Q: An arginine stands out at one end of an alanine-rich helical site on our target, a DNA-binding MarR family transcriptional regulator from Microterricola gilva.

The target sequence is: MGRMTDSLSIELLVAGHRVARLLDGGLRAVGLSAGEAVLLTALGEGALTMGGIMGTLHIGGSTATSLVTRLERAGLVTKTRNPEDARSYIVEVTDAGRAAGETARAAFGAIDRELGAAGQTAIAGHRSLMARLAALAPALD

The starting design, an 83-residue minibinder, is: SKVFKPFDELFGDGQQFDPAEALAILAGMVSFVTGKELNEDEIFDIAEELLKKVPKPYTYKNIKKAAEEWLEKNGPKYPGASQ

In silico complex, binder last:
């Protein structure tokens, strides 16, 4: 890592890339990209609509469709039509998807244990920044 | 055991894993069985102990065997231990 920049937004973007590279070893066991692993983790909490996936992961519709399509082809999720709205799908994890998701969550957990060693004050500061970032999302569209 | 059947289709025959990958698989298997009963530190502590028991090379067969032995001793108290 070179010298840290003074830009928090650039730093966060680079941090995302660093986390993804750290995950490569752990995610190789299940053959998942970082995005696919994040989606499976979210779906472990319950089924989501395509809109729910977009909102939860903060991704566009084409990206969400691509992730879901790849996971469906791998047998890790299923899509069913939303009985409340035939134009939307509900995405649900399969048993194999739950197994893959738990394995992927272990890779995140390994990183989280290392980062957690920074202590509660550092974690609280990070959480405060994330909350301020989340408050910007509607204003940036 | 049938509990780990969902994992059987994730991994190829003869595939070998490095220690970090093997640990991730074990932690995933432990988490799959224990659900929300254990936190991440507890899951990793178990997975690290299990990794010590996995004979080399780290194949899925060897990893699964260690997880199944653990499941036999500890599984009945966890929600994921039944089909």
């Amino acid at each position: 890592m070179g010298r840290m920049t003074d830009s928090l937004s650039i730093e966060l973007l680079v941090a995302g890339h660093r986390v993804a590279r750290l995950l490569d070893g752990g995610l190789r066991a299940v053959g998942l990209s970082a995005g696919e692993a994040v989606l499976l983790t979210a779906l472990g909490e319950g089924a989501l609509t395509m809109g729910g996936i977009m909102g939860t992961l903060h991704i566009g519709g084409s990206t969400a469709t691509s992730l879901v399509t790849r996971l469906e082809r791998a047998g890790l999720v299923t899509k069913t039509r939303n009985p409340e709205d035939a134009r939307s799908y509900i995405v649900e994890v399969t048993d194999a998807g739950r197994a893959a998701g738990e394995t992927a969550r272990a890779a995140f957990g390994a990183i989280d244990r290392e980062l957690g060693a920074a202590g509660q004050t550092a974690i609280a500061g990070h959480r405060s920044l994330m909350a301020r970032l989340a408050a910007l999302a509607p204003a940036l569209d | 055991s049938k509990v780990f059947k969902p994992f059987d289709e994730l991994f190829g025959d003869g595939q070998q894993f490095d220690p970090a990958e093997a640990l991730a698989i074990l932690a995933g298997m432990v988490s799959f069985v224990t659900g929300k009963e254990l936190n991440e530190d507890e899951i990793f502590d178990i997975a690290e102990e299990l990794l010590k028991k996995v004979p080399k090379p780290y194949t899925y067969k060897n990893i699964k065997k260690a997880a199944e032995e653990w499941l036999e001793k500890n599984g009945p108290k966890y929600p994921g231990a039944s089909q």

How are mutations in this binder judged?

A: Structures and binding effects alike are predictions from modelled interfaces, not measurements. Each round mutates the current lead, the best design so far, and is compared with it.

Q: Is binding worse or better with phenylalanine 17 to tyrosine and alanine 24 to valine?

A: Better, in the prediction, and this variant becomes the current lead. The binder's Ala24 only grazes target Thr103 and Ala106, whereas Val24 sits against target Ala106 and Ala107. Either ring at position 17 rests on target Ala29. Valine plausibly fills space over the small alanines, though neither mutation is tested alone.

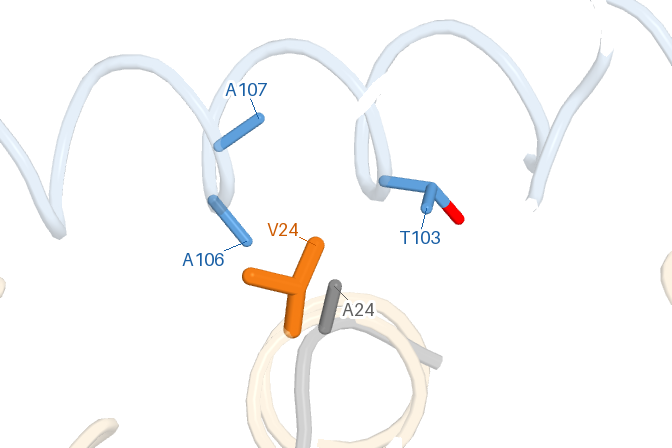
Alanine 24 to valine beside target Thr103, Ala106 and Ala107, with the old side chain gray, the new one orange and target residues blue. In every panel, a dashed line is a polar contact in that particular model; only those that persist from model to model count as bonds in the text.

Q: With phenylalanine 11 to asparagine, is binding tightened or loosened?

A: Greatly loosened, by the look of the model. The binder's Phe11 reaches from a loop onto target Ala29 and Val30. Asparagine finds no lasting contact and the binder sits differently, suggesting that this hydrophobic contact helps set its position.

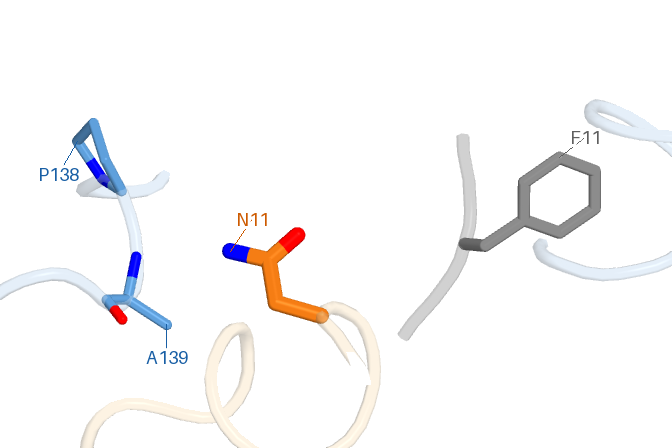
Phenylalanine 11 to asparagine, with the old binder laid onto the new pose, near target Pro138 and Ala139.

Q: Does the proline 6 to glutamate variant outperform the current lead?

A: No, it is predicted to underperform badly. Pro6, in the binder's first helix, lies against target Asp95, and with glutamate no reliable binding arrangement emerges. Placing one acid beside another may be the cause, as may losing proline's rigidity.

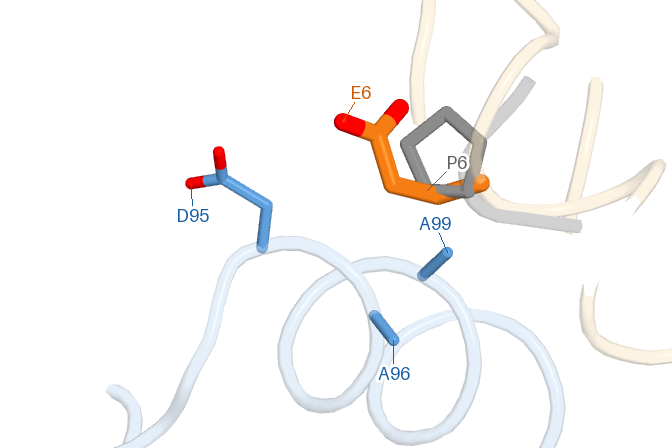
Proline 6 to glutamate beside target Asp95, Ala96 and Ala99.

Q: Do aspartate 13 to alanine and serine 31 to alanine strengthen binding?

A: No, predicted binding gets much weaker. Ser31, in the binder's second helix, hydrogen-bonds to target Glu102, while its loop residue Asp13 has no steady partner. The variant cannot be placed with confidence. Losing the hydroxyl is a likely reason, but the pair does not isolate it.

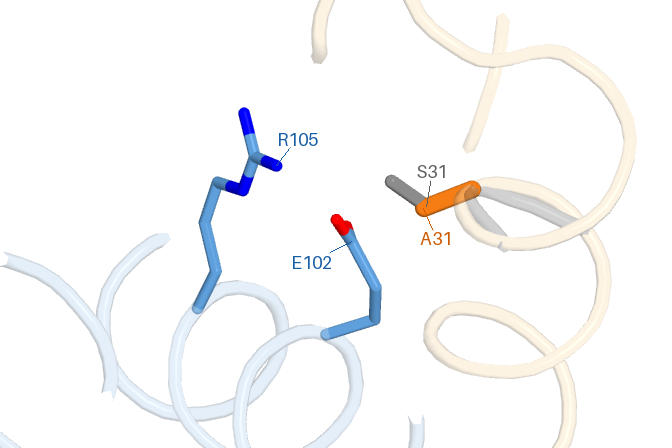
Serine 31 to alanine, overlaid on the earlier pose, beside target Glu102 and Arg105.

Q: In deciding what to keep, should we expect phenylalanine 32 to tryptophan to bind worse?

A: No, it should bind about the same in the model, so the current lead stays. The binder's Phe32 lies against target Arg98, Ala99 and Glu102, and tryptophan keeps the contacts with Arg98 and Ala99. A larger aromatic ring apparently fits without adding anything.

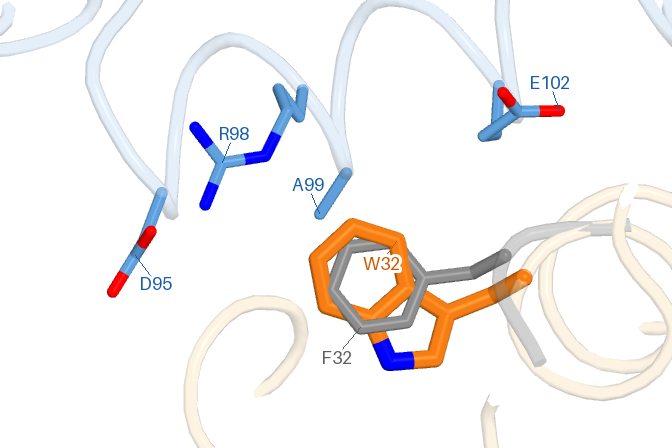
Phenylalanine 32 to tryptophan beside target Asp95, Arg98, Ala99 and Glu102.

Q: Is binding worse or better with phenylalanine 44 to methionine?

A: Far worse, as computed. Phe44, in the binder's third helix, covers target Ala106, Gly109, Ala110 and Arg113, and methionine leaves the docking uncertain. The small residues there probably form a shallow floor that suits a flat ring better than a flexible chain.

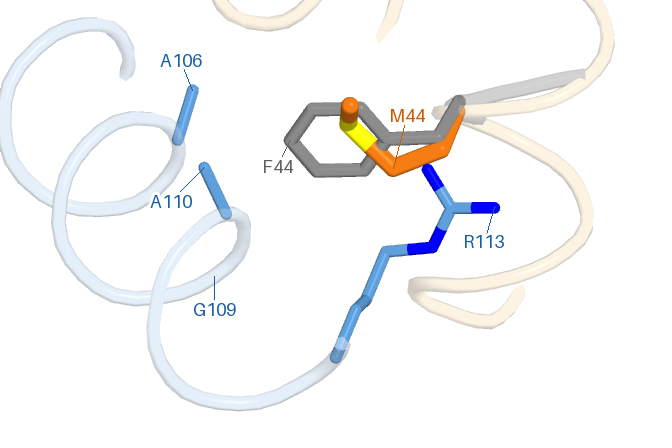
Phenylalanine 44 to methionine, overlaid on the earlier pose, beside target Ala106, Gly109, Ala110 and Arg113.

Q: With tyrosine 17 to arginine and glutamate 48 to phenylalanine, is binding tightened or loosened?

A: Seemingly neither, in the prediction, and the pair is not kept. The binder loses both Tyr17's contact with target Ala29 and Glu48's salt bridge to target Arg113, and neither replacement finds a steady partner. Those interactions therefore look dispensable.

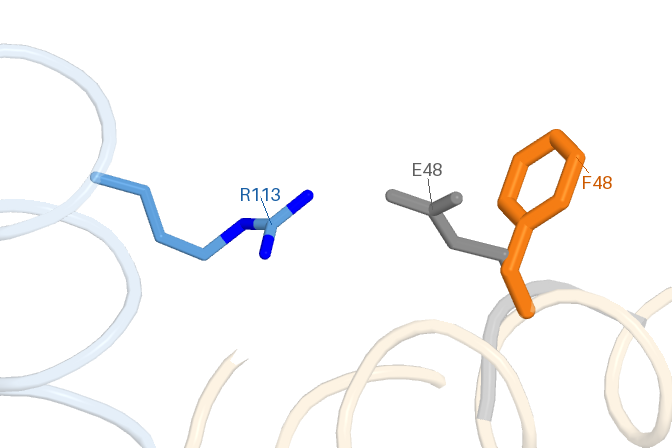
Glutamate 48 to phenylalanine beside target Arg113.

Q: Does a variant with glutamate 9 to aspartate and phenylalanine 44 to arginine outperform the current lead?

A: No, its computed binding falls far short. The binder's Glu9 only brushes target Ala96, whereas position 44 trades a well-seated ring for a positive charge near target Arg113. No dependable pose results. That trade is the likelier cause, given the methionine result, though aspartate may contribute.

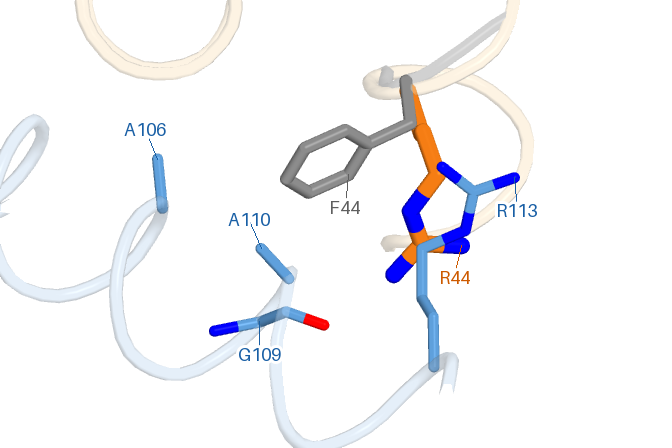
Phenylalanine 44 to arginine, overlaid on the earlier pose, beside target Ala106, Gly109, Ala110 and Arg113.

Q: Does glycine 28 to phenylalanine strengthen binding?

A: No, modelled binding gets far weaker. Gly28, in the binder's second helix, skims target Glu102, Thr103 and Ala106, and the variant has no convincing fit. The helices probably approach too closely here to admit a ring.

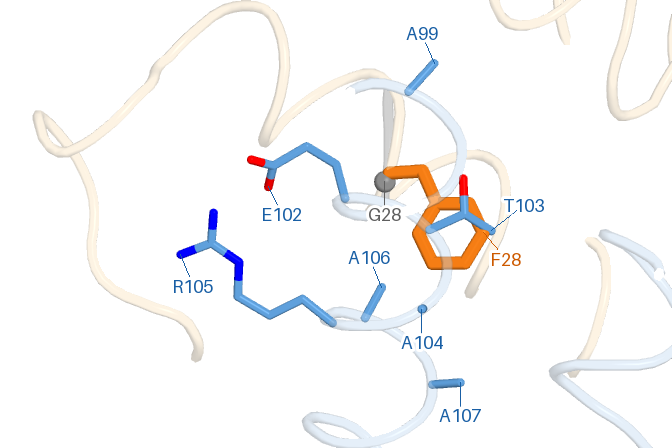
Glycine 28 to phenylalanine, overlaid on the earlier pose, near target Glu102, Thr103 and Ala106.

Q: Should the glutamate 9 to lysine variant bind worse than the current lead?

A: No, it is predicted to bind better, and it becomes the current lead. Glu9, in the binder's first helix, has only a glancing contact with target Ala96, and lysine has no persistent one. The contacts do not explain the gain, though longer-range electrostatics might.

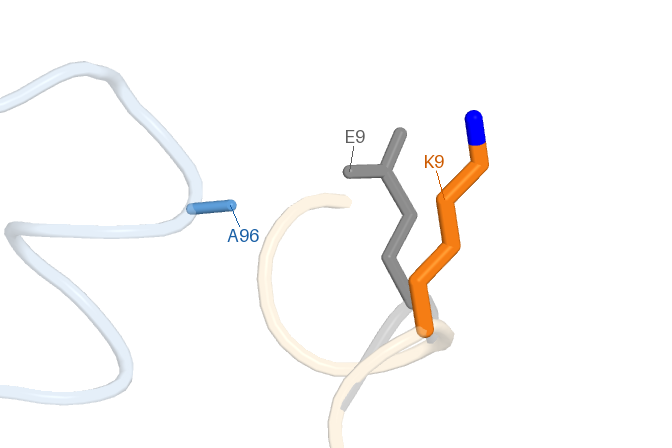
Glutamate 9 to lysine beside target Ala96.

Q: Is binding worse or better with glutamate 21 to arginine and phenylalanine 32 to leucine?

A: Much worse, the prediction says. The binder's Glu21 forms a salt bridge with target Arg28. Arginine instead puts like charges together, although it touches target Gly25 and hydrogen-bonds to its backbone. The binder's Leu32 keeps target Arg98 and Glu102 but loses Ala99. Either mutation could be responsible.

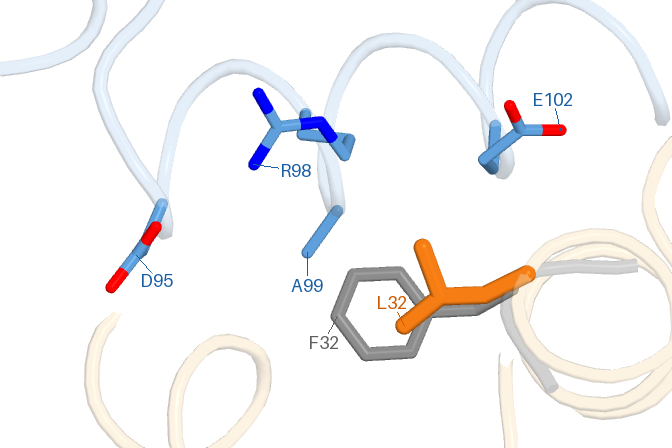
Phenylalanine 32 to leucine beside target Asp95, Arg98, Ala99 and Glu102.

Q: With phenylalanine 7 to tyrosine and phenylalanine 32 to aspartate, is binding tightened or loosened?

A: Sharply loosened, going by the model. Both original rings rest on target Ala99, and the variant's placement is unreliable. A hydroxyl and a carboxylate may be poor partners for that nonpolar spot, but their effects cannot be separated.

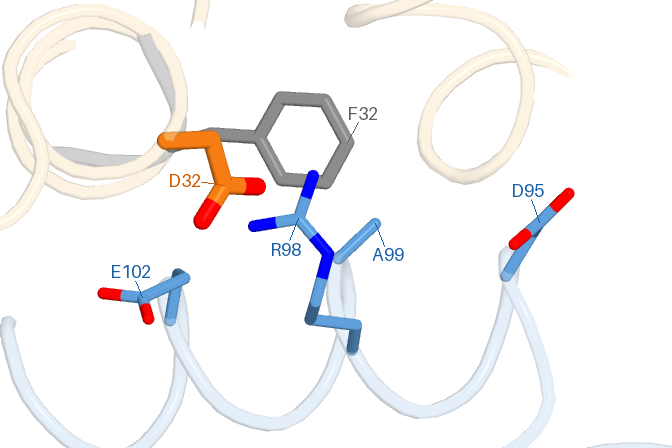
Phenylalanine 32 to aspartate, overlaid on the earlier pose, beside target Asp95, Arg98, Ala99 and Glu102.

Q: Does phenylalanine 32 to glutamate, on its own, outperform the current lead?

A: No, it is expected to underperform by a wide margin. Without the ring over target Arg98, Ala99 and Glu102, the model finds no trustworthy arrangement. Glutamate presumably sacrifices nonpolar contact while bringing negative charge near target Asp95 and Glu102.

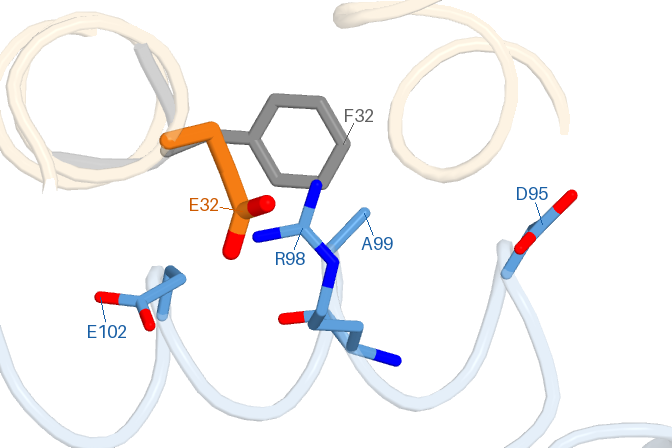
Phenylalanine 32 to glutamate, overlaid on the earlier pose, beside target Asp95, Arg98, Ala99 and Glu102.

Q: Do glycine 28 to aspartate and glutamate 48 to aspartate strengthen binding?

A: No, computed binding gets much weaker, and the pose is uncertain. The binder's Asp48 may fall short of target Arg113, but that bridge has already looked dispensable. Suspicion falls more on its Asp28, which adds bulk and charge near target Glu102.

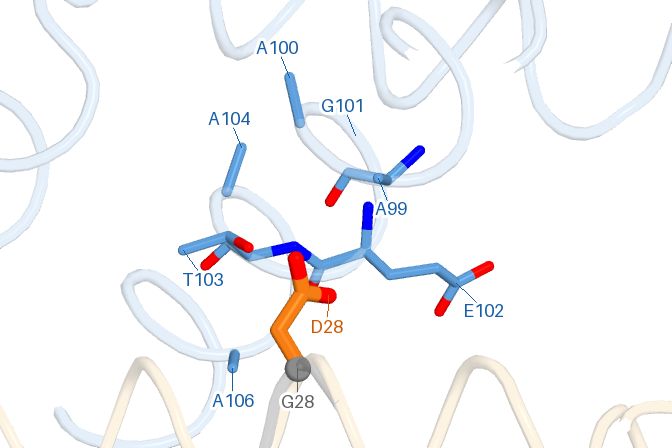
Glycine 28 to aspartate, overlaid on the earlier pose, near target Glu102, Thr103 and Ala106.

Q: Should we expect worse binding from leucine 10 to valine with phenylalanine 32 to methionine?

A: Yes, far worse than the current lead in the prediction. The binder's Leu10 reaches target Ala99 and Ala100, which the shorter valine may not manage, and methionine removes the ring that also covers target Ala99. The variant has no clear docking position, and either loss could explain it.

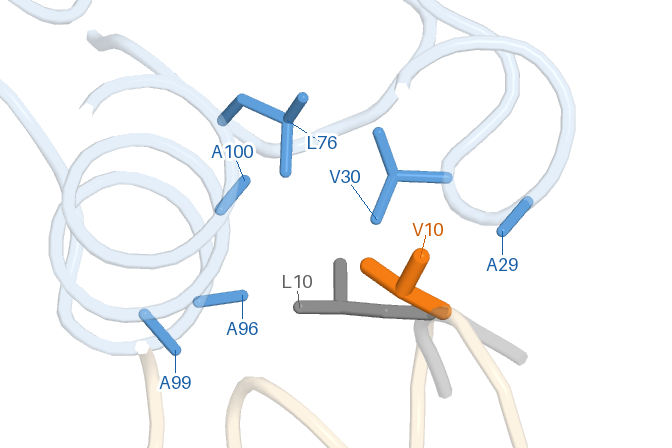
Leucine 10 to valine, overlaid on the earlier pose, near target Val30, Leu76, Ala99 and Ala100.

Q: Is binding worse or better with isoleucine 25 to leucine and serine 31 to threonine?

A: Far worse, as modelled. The binder's Ile25 rests on target Ala29, while leucine merely grazes target Thr103. Threonine loses serine's hydrogen bond to target Glu102, only brushing that residue and target Arg105. Shape seems to matter at one or both positions, even when the chemistry is conserved.

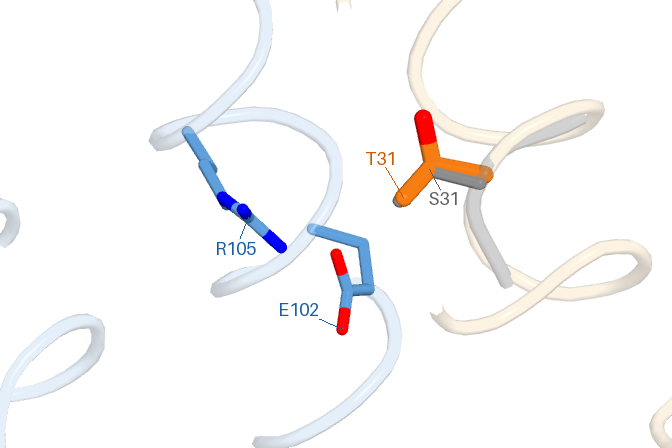
Serine 31 to threonine beside target Glu102 and Arg105.

Q: With glutamate 21 to alanine and glutamate 40 to glutamine, is binding tightened or loosened?

A: Tightened, by the look of the prediction, and this becomes the current lead. In the binder's third helix, Glu40 touches target Gly109 and Arg113 but sits near the like-charged target Asp112. Glutamine keeps the Gly109 contact without that charge. The binder also gives up salt bridges from Glu21 to target Arg28 and from Asp41 to target Arg113. Relieved repulsion may outweigh those losses, though neither mutation can take sole credit.

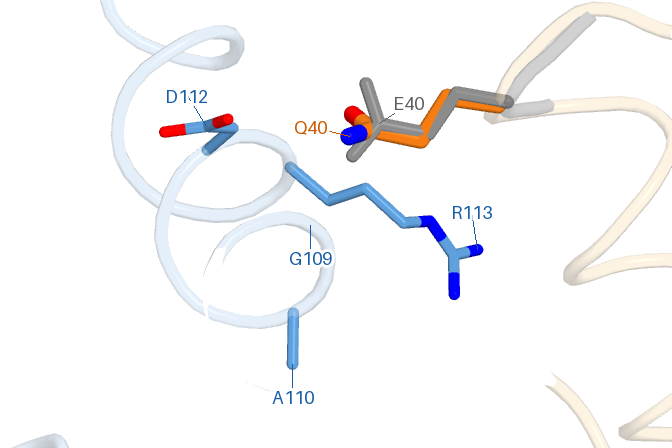
Glutamate 40 to glutamine beside target Gly109, Ala110, Asp112 and Arg113.

Q: Does a variant with leucine 10 to serine and serine 31 to histidine outperform the current lead?

A: No, it underperforms heavily in the model. Where the binder's Leu10 presses on target Ala99 and Ala100, serine only skims the surrounding patch. Its His31 still hydrogen-bonds to target Glu102 and also lies against target Arg105. New contacts from binder Lys9 and Phe11 do not compensate. Losing leucine's hydrophobic bulk is the likelier cause, but histidine is not cleared.

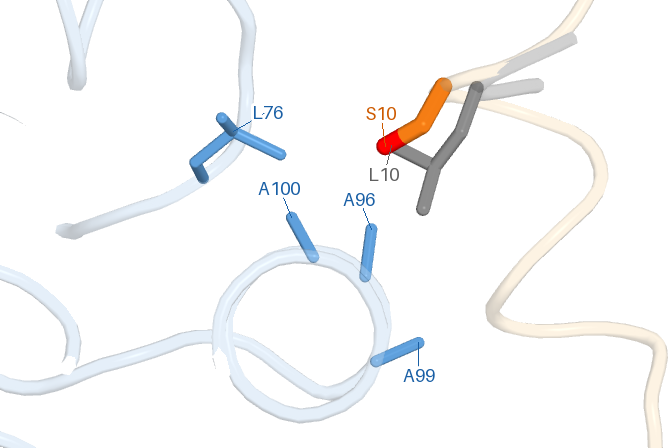
Leucine 10 to serine beside target Leu76, Ala96, Ala99 and Ala100.

Q: Which design is best overall?

A: The one carrying phenylalanine 17 to tyrosine, alanine 24 to valine, glutamate 9 to lysine, glutamate 21 to alanine and glutamate 40 to glutamine. It is predicted to bind far better than the start, with a confidently modelled interface.

Its sequence is: SKVFKPFDKLFGDGQQYDPAAALVILAGMVSFVTGKELNQDEIFDIAEELLKKVPKPYTYKNIKKAAEEWLEKNGPKYPGASQ

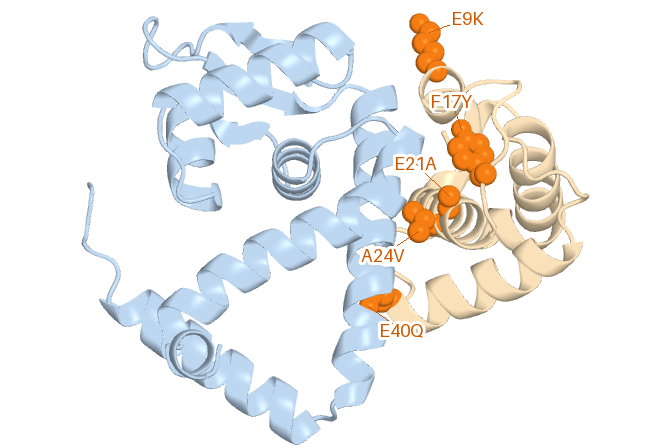
The final complex, with the target pale blue, the binder pale orange and side chains that differ from the start as orange spheres.

Q: What does this target want from a binder?

A: The predictions favor hydrophobic side chains laid over the target's small helical residues. On the binder, that means Phe44 over target Ala106, Gly109 and Ala110, Phe11 on target Ala29 and Val30, and phenylalanine or tryptophan at position 32. They also favor keeping the binder's Pro6 against target Asp95, and its Gly28 where the helices meet. Paired mutations give less direct support for binder Leu10, Val24 and a Ser31 that hydrogen-bonds to target Glu102.

Around that core, the predictions favor lysine at binder position 9 and neutral residues at 21 and 40 together, while the salt bridges from 21 and 48 appear optional. They disfavor acids at binder positions 6 and 32, bulk at 28, and giving up the rings at 11, 32 or 44.